Designing an antibody Fv against a Leptotrichia YARHG domain-containing protein

Target sequence: MNENSSSTTVNGSNDFNSNLDLNDLHKLINEVNSGDDSSLSNYIKADLRILRNMVFAEKGFRIQKAGLKEYFEQKSWYNPYIDNQNDISLNIKEKRFLKAVQKYEEN

Starting Fv, with heavy and light chains each numbered sequentially: VH: QVQLVQSGGGVVQPGRSLKLSCLASGYDFTKYSMNWVKQRPGRGLEWIGRIKPETGKTHYNQDFKDRFTISRDKSKNTLYLQMNSLRPEDTAVYYCARTYPNALYDWGQGTLVTVSS VL: DIQMTQSPSTLSASVGDRVTITCKASENVYKFLSWYQQKPGKAPKLLIYGADSLETGVPSRFSGSGSGTDFTLTISSLQPDDFATYYCGQGYGNVVTFGQGTKVEVK

This is the structural model for those sequences.
Amino acid sequence: MNENSSSTTVNGSNDFNSNLDLNDLHKLINEVNSGDDSSLSNYIKADLRILRNMVFAEKGFRIQKAGLKEYFEQKSWYNPYIDNQNDISLNIKEKRFLKAVQKYEEN
Amino acid sequence: QVQLVQSGGGVVQPGRSLKLSCLASGYDFTKYSMNWVKQRPGRGLEWIGRIKPETGKTHYNQDFKDRFTISRDKSKNTLYLQMNSLRPEDTAVYYCARTYPNALYDWGQGTLVTVSS
Amino acid sequence: DIQMTQSPSTLSASVGDRVTITCKASENVYKFLSWYQQKPGKAPKLLIYGADSLETGVPSRFSGSGSGTDFTLTISSLQPDDFATYYCGQGYGNVVTFGQGTKVEVK
Repeated sequence: MNENSSSTTVNGSNDFNSNLDLNDLHKLINEVNSGDDSSLSNYIKADLRILRNMVFAEKGFRIQKAGLKEYFEQKSWYNPYIDNQNDISLNIKEKRFLKAVQKYEEN
Repeated sequence: QVQLVQSGGGVVQPGRSLKLSCLASGYDFTKYSMNWVKQRPGRGLEWIGRIKPETGKTHYNQDFKDRFTISRDKSKNTLYLQMNSLRPEDTAVYYCARTYPNALYDWGQGTLVTVSS
Repeated sequence: DIQMTQSPSTLSASVGDRVTITCKASENVYKFLSWYQQKPGKAPKLLIYGADSLETGVPSRFSGSGSGTDFTLTISSLQPDDFATYYCGQGYGNVVTFGQGTKVEVK
């Protein structure tokens, strides 16, 4: 998987939904934790990558990957202050969500 | 230790301009948003705007956007507030503040600006 | 802009009292809510960030709770040093906004 590449082109299909925000993330976290992760199959891999990284961005992690950095920098709530991913504390709901996203991202 | 040291205040006549400075130290100036906050005597806090020092990108409270400009000099670790066409209601203490962690944690000491005839 | 409404505007209390201050946002701000203490002639001081995270060096009698639109700052047993003005502020929107303040004064 190319961590720094975006398959988005100016004239081609957009590989991600540029409208994804915290309301989308929290709705999906709740659905996954209710035992239903099936709606994740409705997202392309680029969108799943955005959702996965949004868990960390909301917690203040500084996203460095090109494309993703610019994506989150457009969000008014994104004010990163944590440079080491190991310093991010994830609760059980978030861990379950990330595992579910990885399943659909790898498929 | 993070320090924000402010300067540039004073007494000015209505219609004049003034430029405030905020010298930052103790952290990587380019990694955190910087803010200006106004507080009129006996009143609450009013956010003016912020700048991302790495890119220079700004966001403003619309009440200030037409007369106030936020800028920075990365080589000097200094944040600026340019205030034009000053009015008596601009009389206030002005604070610079750094966003950290997700809040205004580090504050300068404040700079008094007095606009009077 | 997201409006922040604090209650009460002024609160008279005695040392040892439990003090509760509320803050309501006009829109969902998730947990991007902070509490500040300000004493006359001084810059504001951050007490709580992320709605409920106590800043280093802030006494444990201070606590925050809430998410979304309704937030509470609690001082479990008021001390002489706690007579001050308190502000909430939200960092979700493009324009940062503060509550109007709550002055906690000697009964």

All structures and outcomes here are computed predictions, and none has been measured in the laboratory.

1. The first trial makes heavy Ser33→Gly + heavy Glu54→Trp + light Phe32→Val. On the target, the serine grazes Asn79, the glutamate forms a salt bridge with Lys69 near Glu73, and the phenylalanine rests against Leu22, Glu58 and Trp77. The variant ranks far lower than the start, which remains the working design. No reliable complex emerges, possibly because a charge pair and aromatic packing vanish together.

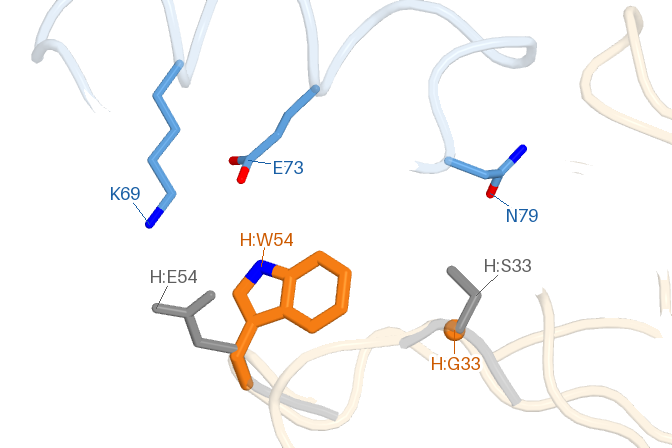
Heavy Glu54→Trp + Ser33→Gly are overlaid on the earlier pose, old side chains gray and new orange, with target Lys69, Glu73 and Asn79 blue. Only one of the repeated predictions is pictured each time, with dashes for its possible hydrogen bonds; the discussion ignores those that don't recur across predictions.

2. Light Tyr30→Ser replaces a CDR-L1 residue that lies against target Leu22 and His26 and hydrogen-bonds to the Asn23 backbone. The edit is predicted to be very harmful. The binding mode becomes uncertain; serine is probably too short to cover this helical patch.

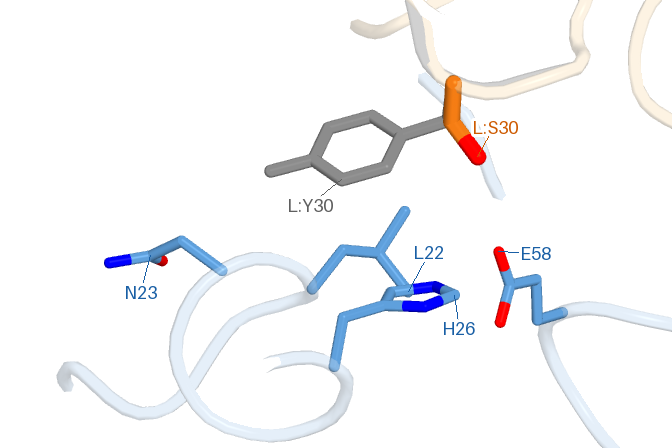
Light Tyr30→Ser is overlaid on the earlier pose beside target Leu22, Asn23 and His26.

3. Heavy Thr58→Ile + Pro101→Gly + Asn102→His changes a threonine without lasting target contact and two CDR-H3 residues lying against target Tyr81. This ranks higher and becomes the working design. The glycine only brushes Tyr81, while the histidine packs against it and hydrogen-bonds to the target's Glu58 backbone. Further hydrogen bonds join heavy Ser33 to target Asn79, heavy Lys52 to the target's Tyr78 backbone, and light Asn94 to target Ser76. A more flexible loop may seat the Fv better, though no edit can be credited alone.

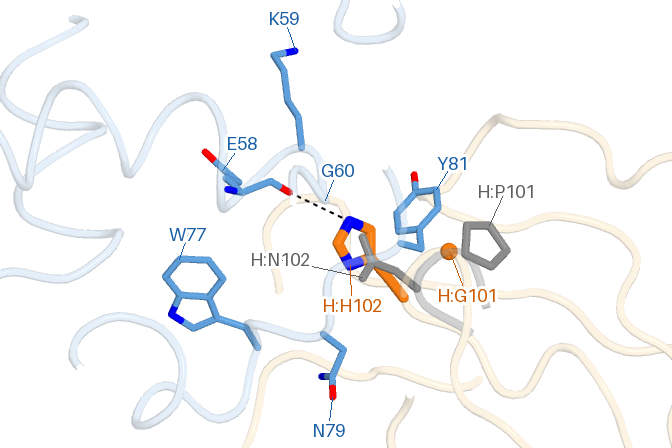
Heavy Asn102→His + Pro101→Gly appear with target Glu58, Asn79 and Tyr81.

4. Heavy Gly101→Asn adds a side chain where glycine skims target Tyr81. It ranks far below the working design. The Fv cannot be placed reliably, suggesting that the loop needs glycine's small size or backbone freedom.

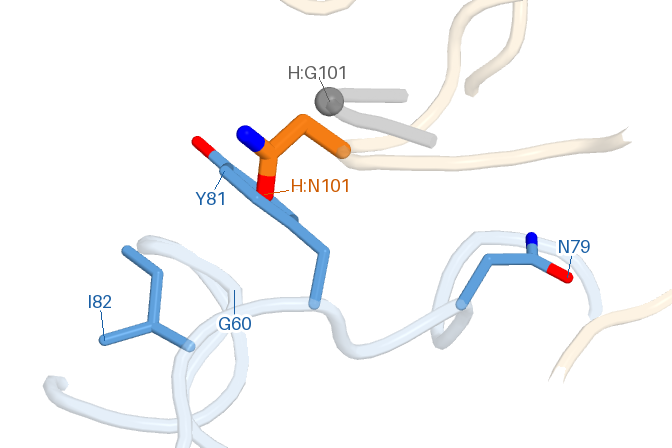
Heavy Gly101→Asn is superimposed on the earlier pose near target Gly60, Asn79 and Tyr81.

5. Next comes heavy Thr99→Phe + heavy Gly101→Ala + light Tyr92→Gly. On the target, the threonine contacts Asn79, the glycine grazes Tyr81, and the tyrosine covers Leu22 and Trp77 while its backbone hydrogen-bonds to Ser76. The set is predicted to be severely harmful. No dependable pose results, and either the lost ring or a crowded CDR-H3 could be responsible.

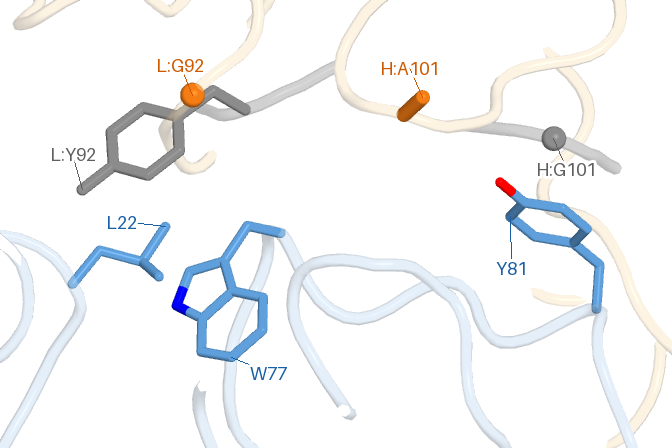
Light Tyr92→Gly + heavy Gly101→Ala appear with target Leu22, Trp77 and Tyr81.

6. Heavy Gly101→Ile + light Phe32→Leu + light Gly93→Arg replaces glycines that brush target Tyr81 and Ser76, respectively, and the ring against target Leu22, Glu58 and Trp77. The result ranks much lower. Its docking is unresolved, perhaps because bulky residues fit poorly at the glycine sites or because the ring is missed.

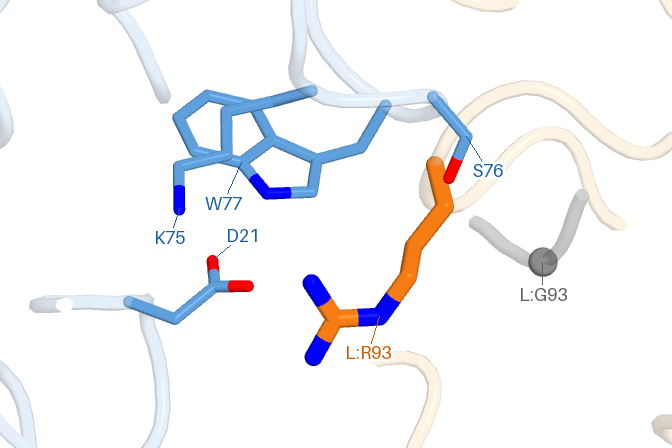
Light Gly93→Arg is laid onto the earlier pose near target Lys75, Ser76 and Trp77.

7. In heavy Leu104→Pro + light Leu33→Phe + light Asn94→Lys, neither leucine touches the target consistently, and the asparagine hydrogen-bonds to target Ser76. The combination is predicted to be helpful and is carried forward. The lysine packs against Ser76 in place of that bond. Contacts do not explain the gain, although the other two edits might help shape their loops.

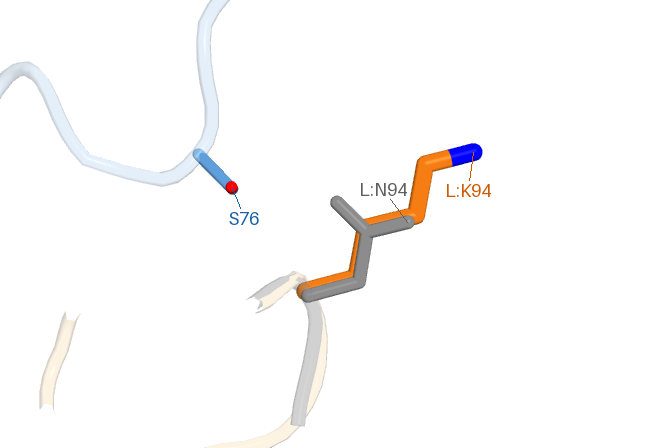
Light Asn94→Lys is shown beside target Ser76.

8. This trial makes heavy Arg50→Lys + light Tyr30→Asp + light Gly91→Val. On the target, the arginine hydrogen-bonds to the Ser76 backbone, the tyrosine engages Leu22, Asn23 and His26, and the glycine skims Ser76 and Trp77. The variant ranks far lower. No clear pose emerges; among other possible causes, aspartate gives up the ring and brings negative charge near target Glu58.

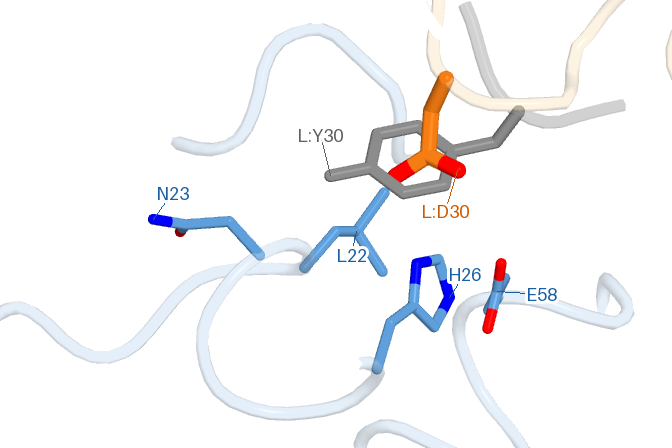
Light Tyr30→Asp appears with target Leu22, Asn23, His26 and Glu58.

9. Light Tyr49→Phe removes the hydroxyl from a framework residue in marginal contact with target Tyr81. The predicted harm is large. The new ring packs against Tyr81, but heavy Lys52 and His102 lose their hydrogen bonds to the target backbone at Tyr78 and Glu58, and heavy Glu54 no longer lies near target Glu73. The hydroxyl may therefore help position the wider interface.

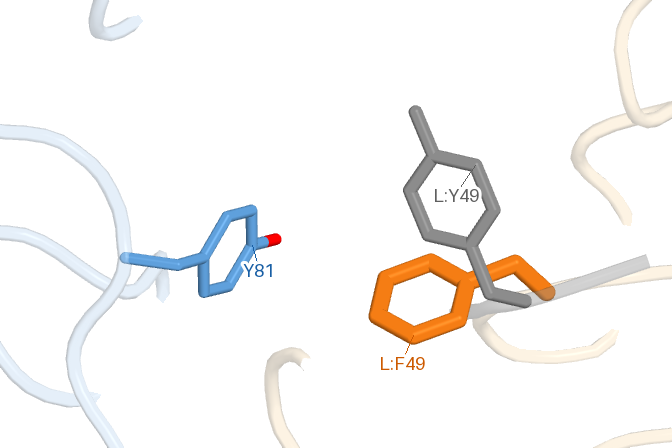
Light Tyr49→Phe is shown beside target Tyr81.

10. Heavy Lys52→Glu + Glu54→Tyr + His102→Ser alters three polar residues. On the target, the lysine bonds to the Tyr78 backbone, the glutamate pairs with Lys69, and the histidine links the Glu58 backbone with Tyr81. Together the edits rank much lower. The complex is poorly defined, plausibly because glutamate cannot donate lysine's hydrogen bond, tyrosine cannot form the salt bridge, and serine lacks histidine's reach.

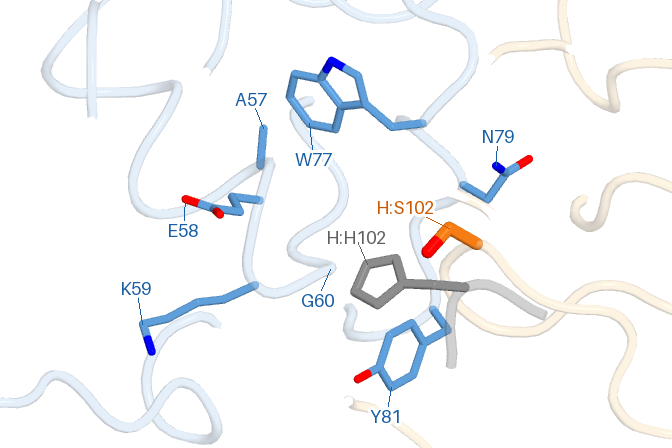
Heavy His102→Ser is overlaid on the earlier pose near target Glu58, Trp77 and Tyr81.

11. Light Tyr30→Arg puts a positive charge in place of the ring that meets target Leu22, Asn23 and His26. This is predicted to be strongly harmful. Arginine packs against and hydrogen-bonds to His26 and forms a salt bridge with target Glu58, but loses Leu22 and Asn23. The new polar contacts apparently cannot replace the tyrosine's fit.

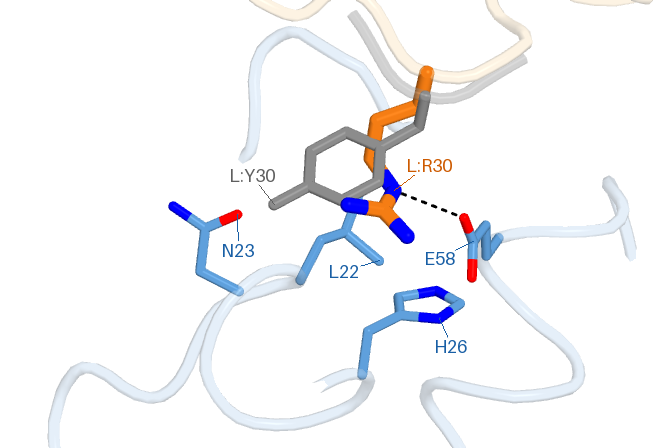
Light Tyr30→Arg appears with target Leu22, Asn23, His26 and Glu58.

12. Light Gly91→Leu enlarges a CDR-L3 residue that grazes target Ser76 and Trp77. It ranks higher and joins the working design. Leucine touches those residues and target Asn79 only lightly, while heavy Lys52 trades its hydrogen bond to the target backbone at Tyr78 for one at Glu73. These contacts offer no clear explanation, though leucine may fill space between the loops.

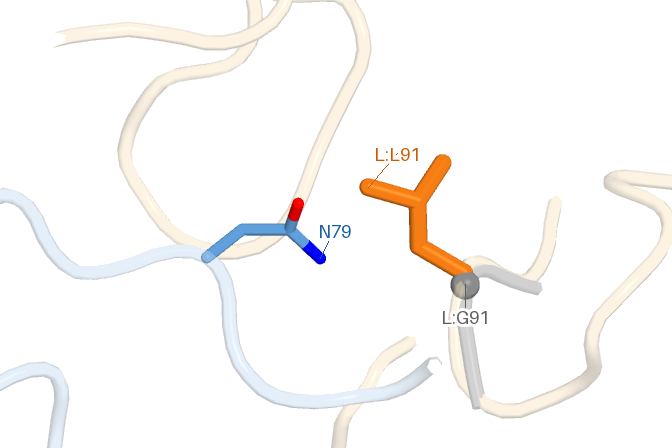
Light Gly91→Leu is shown beside target Asn79.

13. Heavy Tyr100→Ile + light Tyr30→Asn + light Leu91→Trp changes, respectively, a ring against target Tyr81, the ring at target Leu22, Asn23 and His26, and the lightly contacting leucine just added. The trio ranks far lower. No trustworthy pose is found, which could reflect two lost tyrosines or crowding by tryptophan.

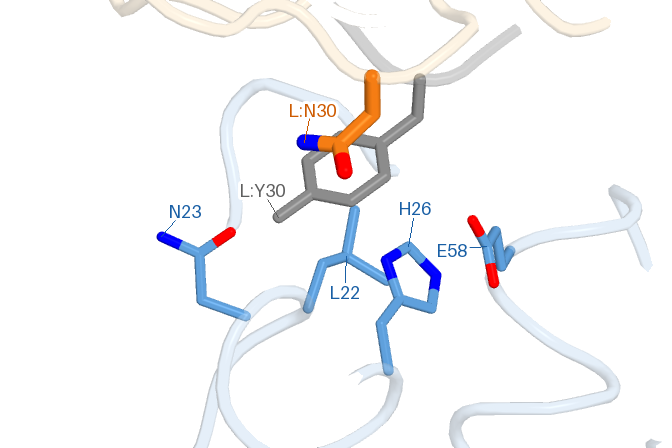
Light Tyr30→Asn appears with target Leu22, Asn23, His26 and Glu58.

14. Heavy Tyr32→Phe + Glu54→Ser + Tyr100→Pro replaces two rings against target Tyr81 and the charged partner of target Lys69. The set is predicted to be very harmful. Phenylalanine keeps its packing, but serine and proline make only glancing contacts, and heavy His102 stops packing against Tyr81. Heavy Lys52 switches back to target Tyr78, and the light Gly93 backbone bonds to target Ser76. Losing the salt bridge and packing probably outweighs this gain.

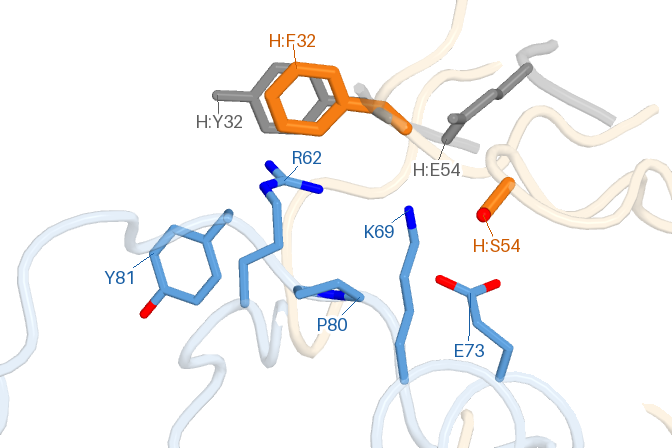
Heavy Tyr32→Phe + Glu54→Ser appear with target Lys69, Glu73 and Tyr81.

15. Light Tyr92→Trp enlarges the ring against target Leu22 and Trp77, at a position whose backbone bonds to target Ser76. It ranks much lower than the working design. The Fv finds no convincing placement, suggesting that ring shape or the hydroxyl matters beyond aromatic character.

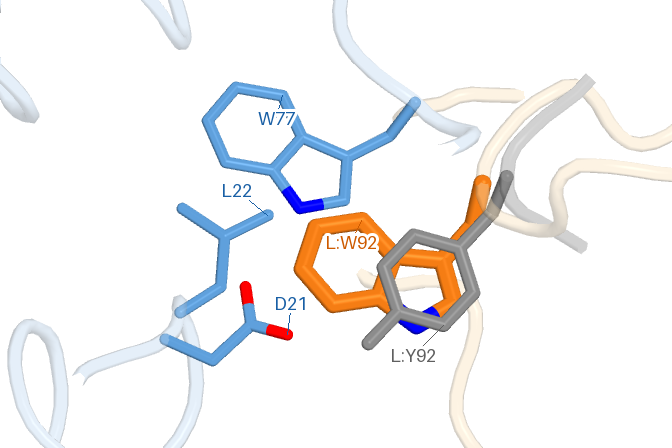
Light Tyr92→Trp is superimposed on the earlier pose near target Asp21, Leu22 and Trp77.

16. Light Phe32→Asp puts a carboxylate where the ring meets target Leu22, Glu58 and Trp77. Severe harm is predicted. The pose is uncertain; aspartate is likely costly to bury here and may repel Glu58.

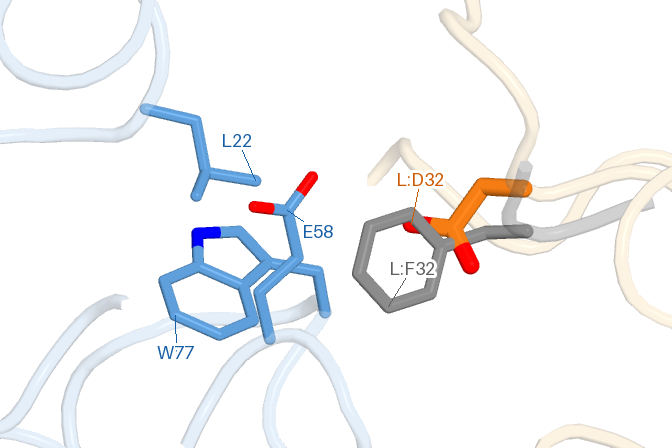
Light Phe32→Asp is laid onto the earlier pose beside target Leu22, Glu58 and Trp77.

17. Light Phe32→Ile offers the same three target residues a branched hydrophobic side chain. This variant ranks far lower. Isoleucine retains only the packing with target Trp77, so hydrophobicity alone seems insufficient.

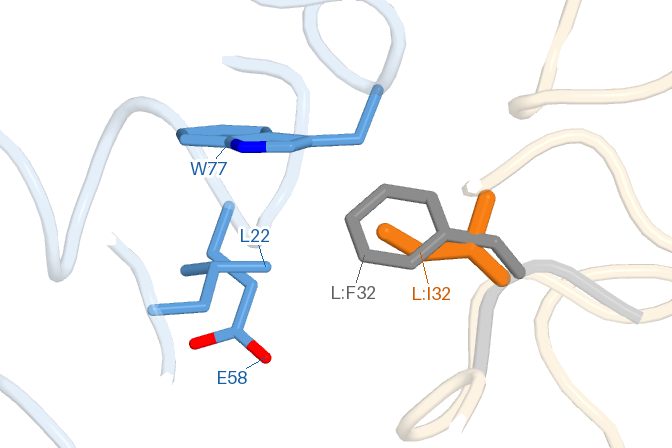
Light Phe32→Ile appears with target Leu22, Glu58 and Trp77.

18. Light Phe32→Leu presents that patch with a side chain that branches farther from the backbone. The edit is predicted to be highly harmful. Leucine also packs only against target Trp77, although heavy Lys52 regains its bond to the target's Tyr78 backbone. Spanning the patch probably takes phenylalanine's broad, flat ring.

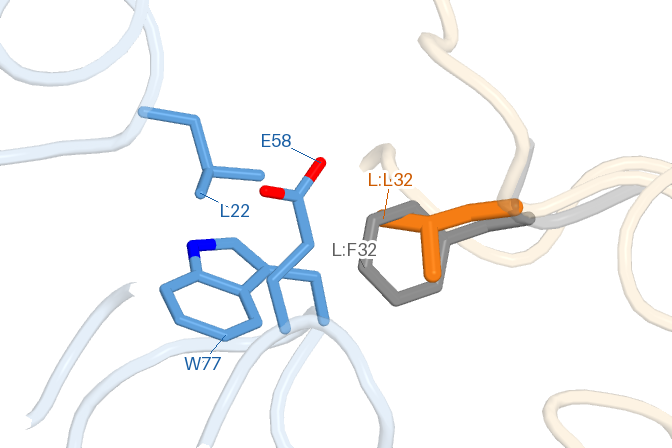
Light Phe32→Leu appears with target Leu22, Glu58 and Trp77.

The best design comes from trial 12. It carries heavy Thr58→Ile + Pro101→Gly + Asn102→His + Leu104→Pro and light Leu33→Phe + Gly91→Leu + Asn94→Lys, ranks far higher than the start, and has a confidently predicted interface.

Final sequence: VH: QVQLVQSGGGVVQPGRSLKLSCLASGYDFTKYSMNWVKQRPGRGLEWIGRIKPETGKIHYNQDFKDRFTISRDKSKNTLYLQMNSLRPEDTAVYYCARTYGHAPYDWGQGTLVTVSS VL: DIQMTQSPSTLSASVGDRVTITCKASENVYKFFSWYQQKPGKAPKLLIYGADSLETGVPSRFSGSGSGTDFTLTISSLQPDDFATYYCGQLYGKVVTFGQGTKVEVK

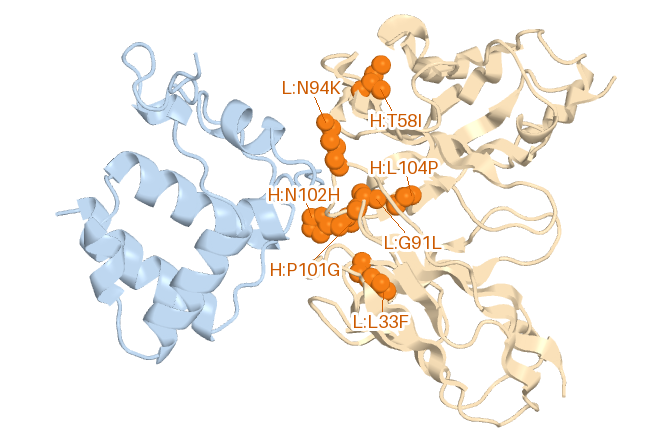
The final complex shows the target in pale blue, the binder in pale orange, and side chains changed from the start as orange spheres.

Against this target, the predictions favor closely fitted aromatic rings around target Leu22, His26 and Trp77: light Tyr30, Phe32 and Tyr92, each supported by single edits. Around target Tyr81 they favor heavy Tyr32, Tyr100 and His102, on evidence from combined edits, along with glycine at heavy 101 and the hydroxyl of light Tyr49. Leucine is preferred to glycine at light 91.

Polar contacts complete the modelled interface. Heavy Lys31 and Glu54 pair with target Asp83 and Lys69, heavy Ser33 hydrogen-bonds to target Asn79, and heavy Arg50, Lys52 and His102 bond to the target backbone.

The predictions argue against small or charged residues at light 30, aliphatic or acidic ones at light 32, phenylalanine at light 49, tryptophan at light 92 and asparagine at heavy 101. Even conservative swaps can be costly where the model favors a particular ring.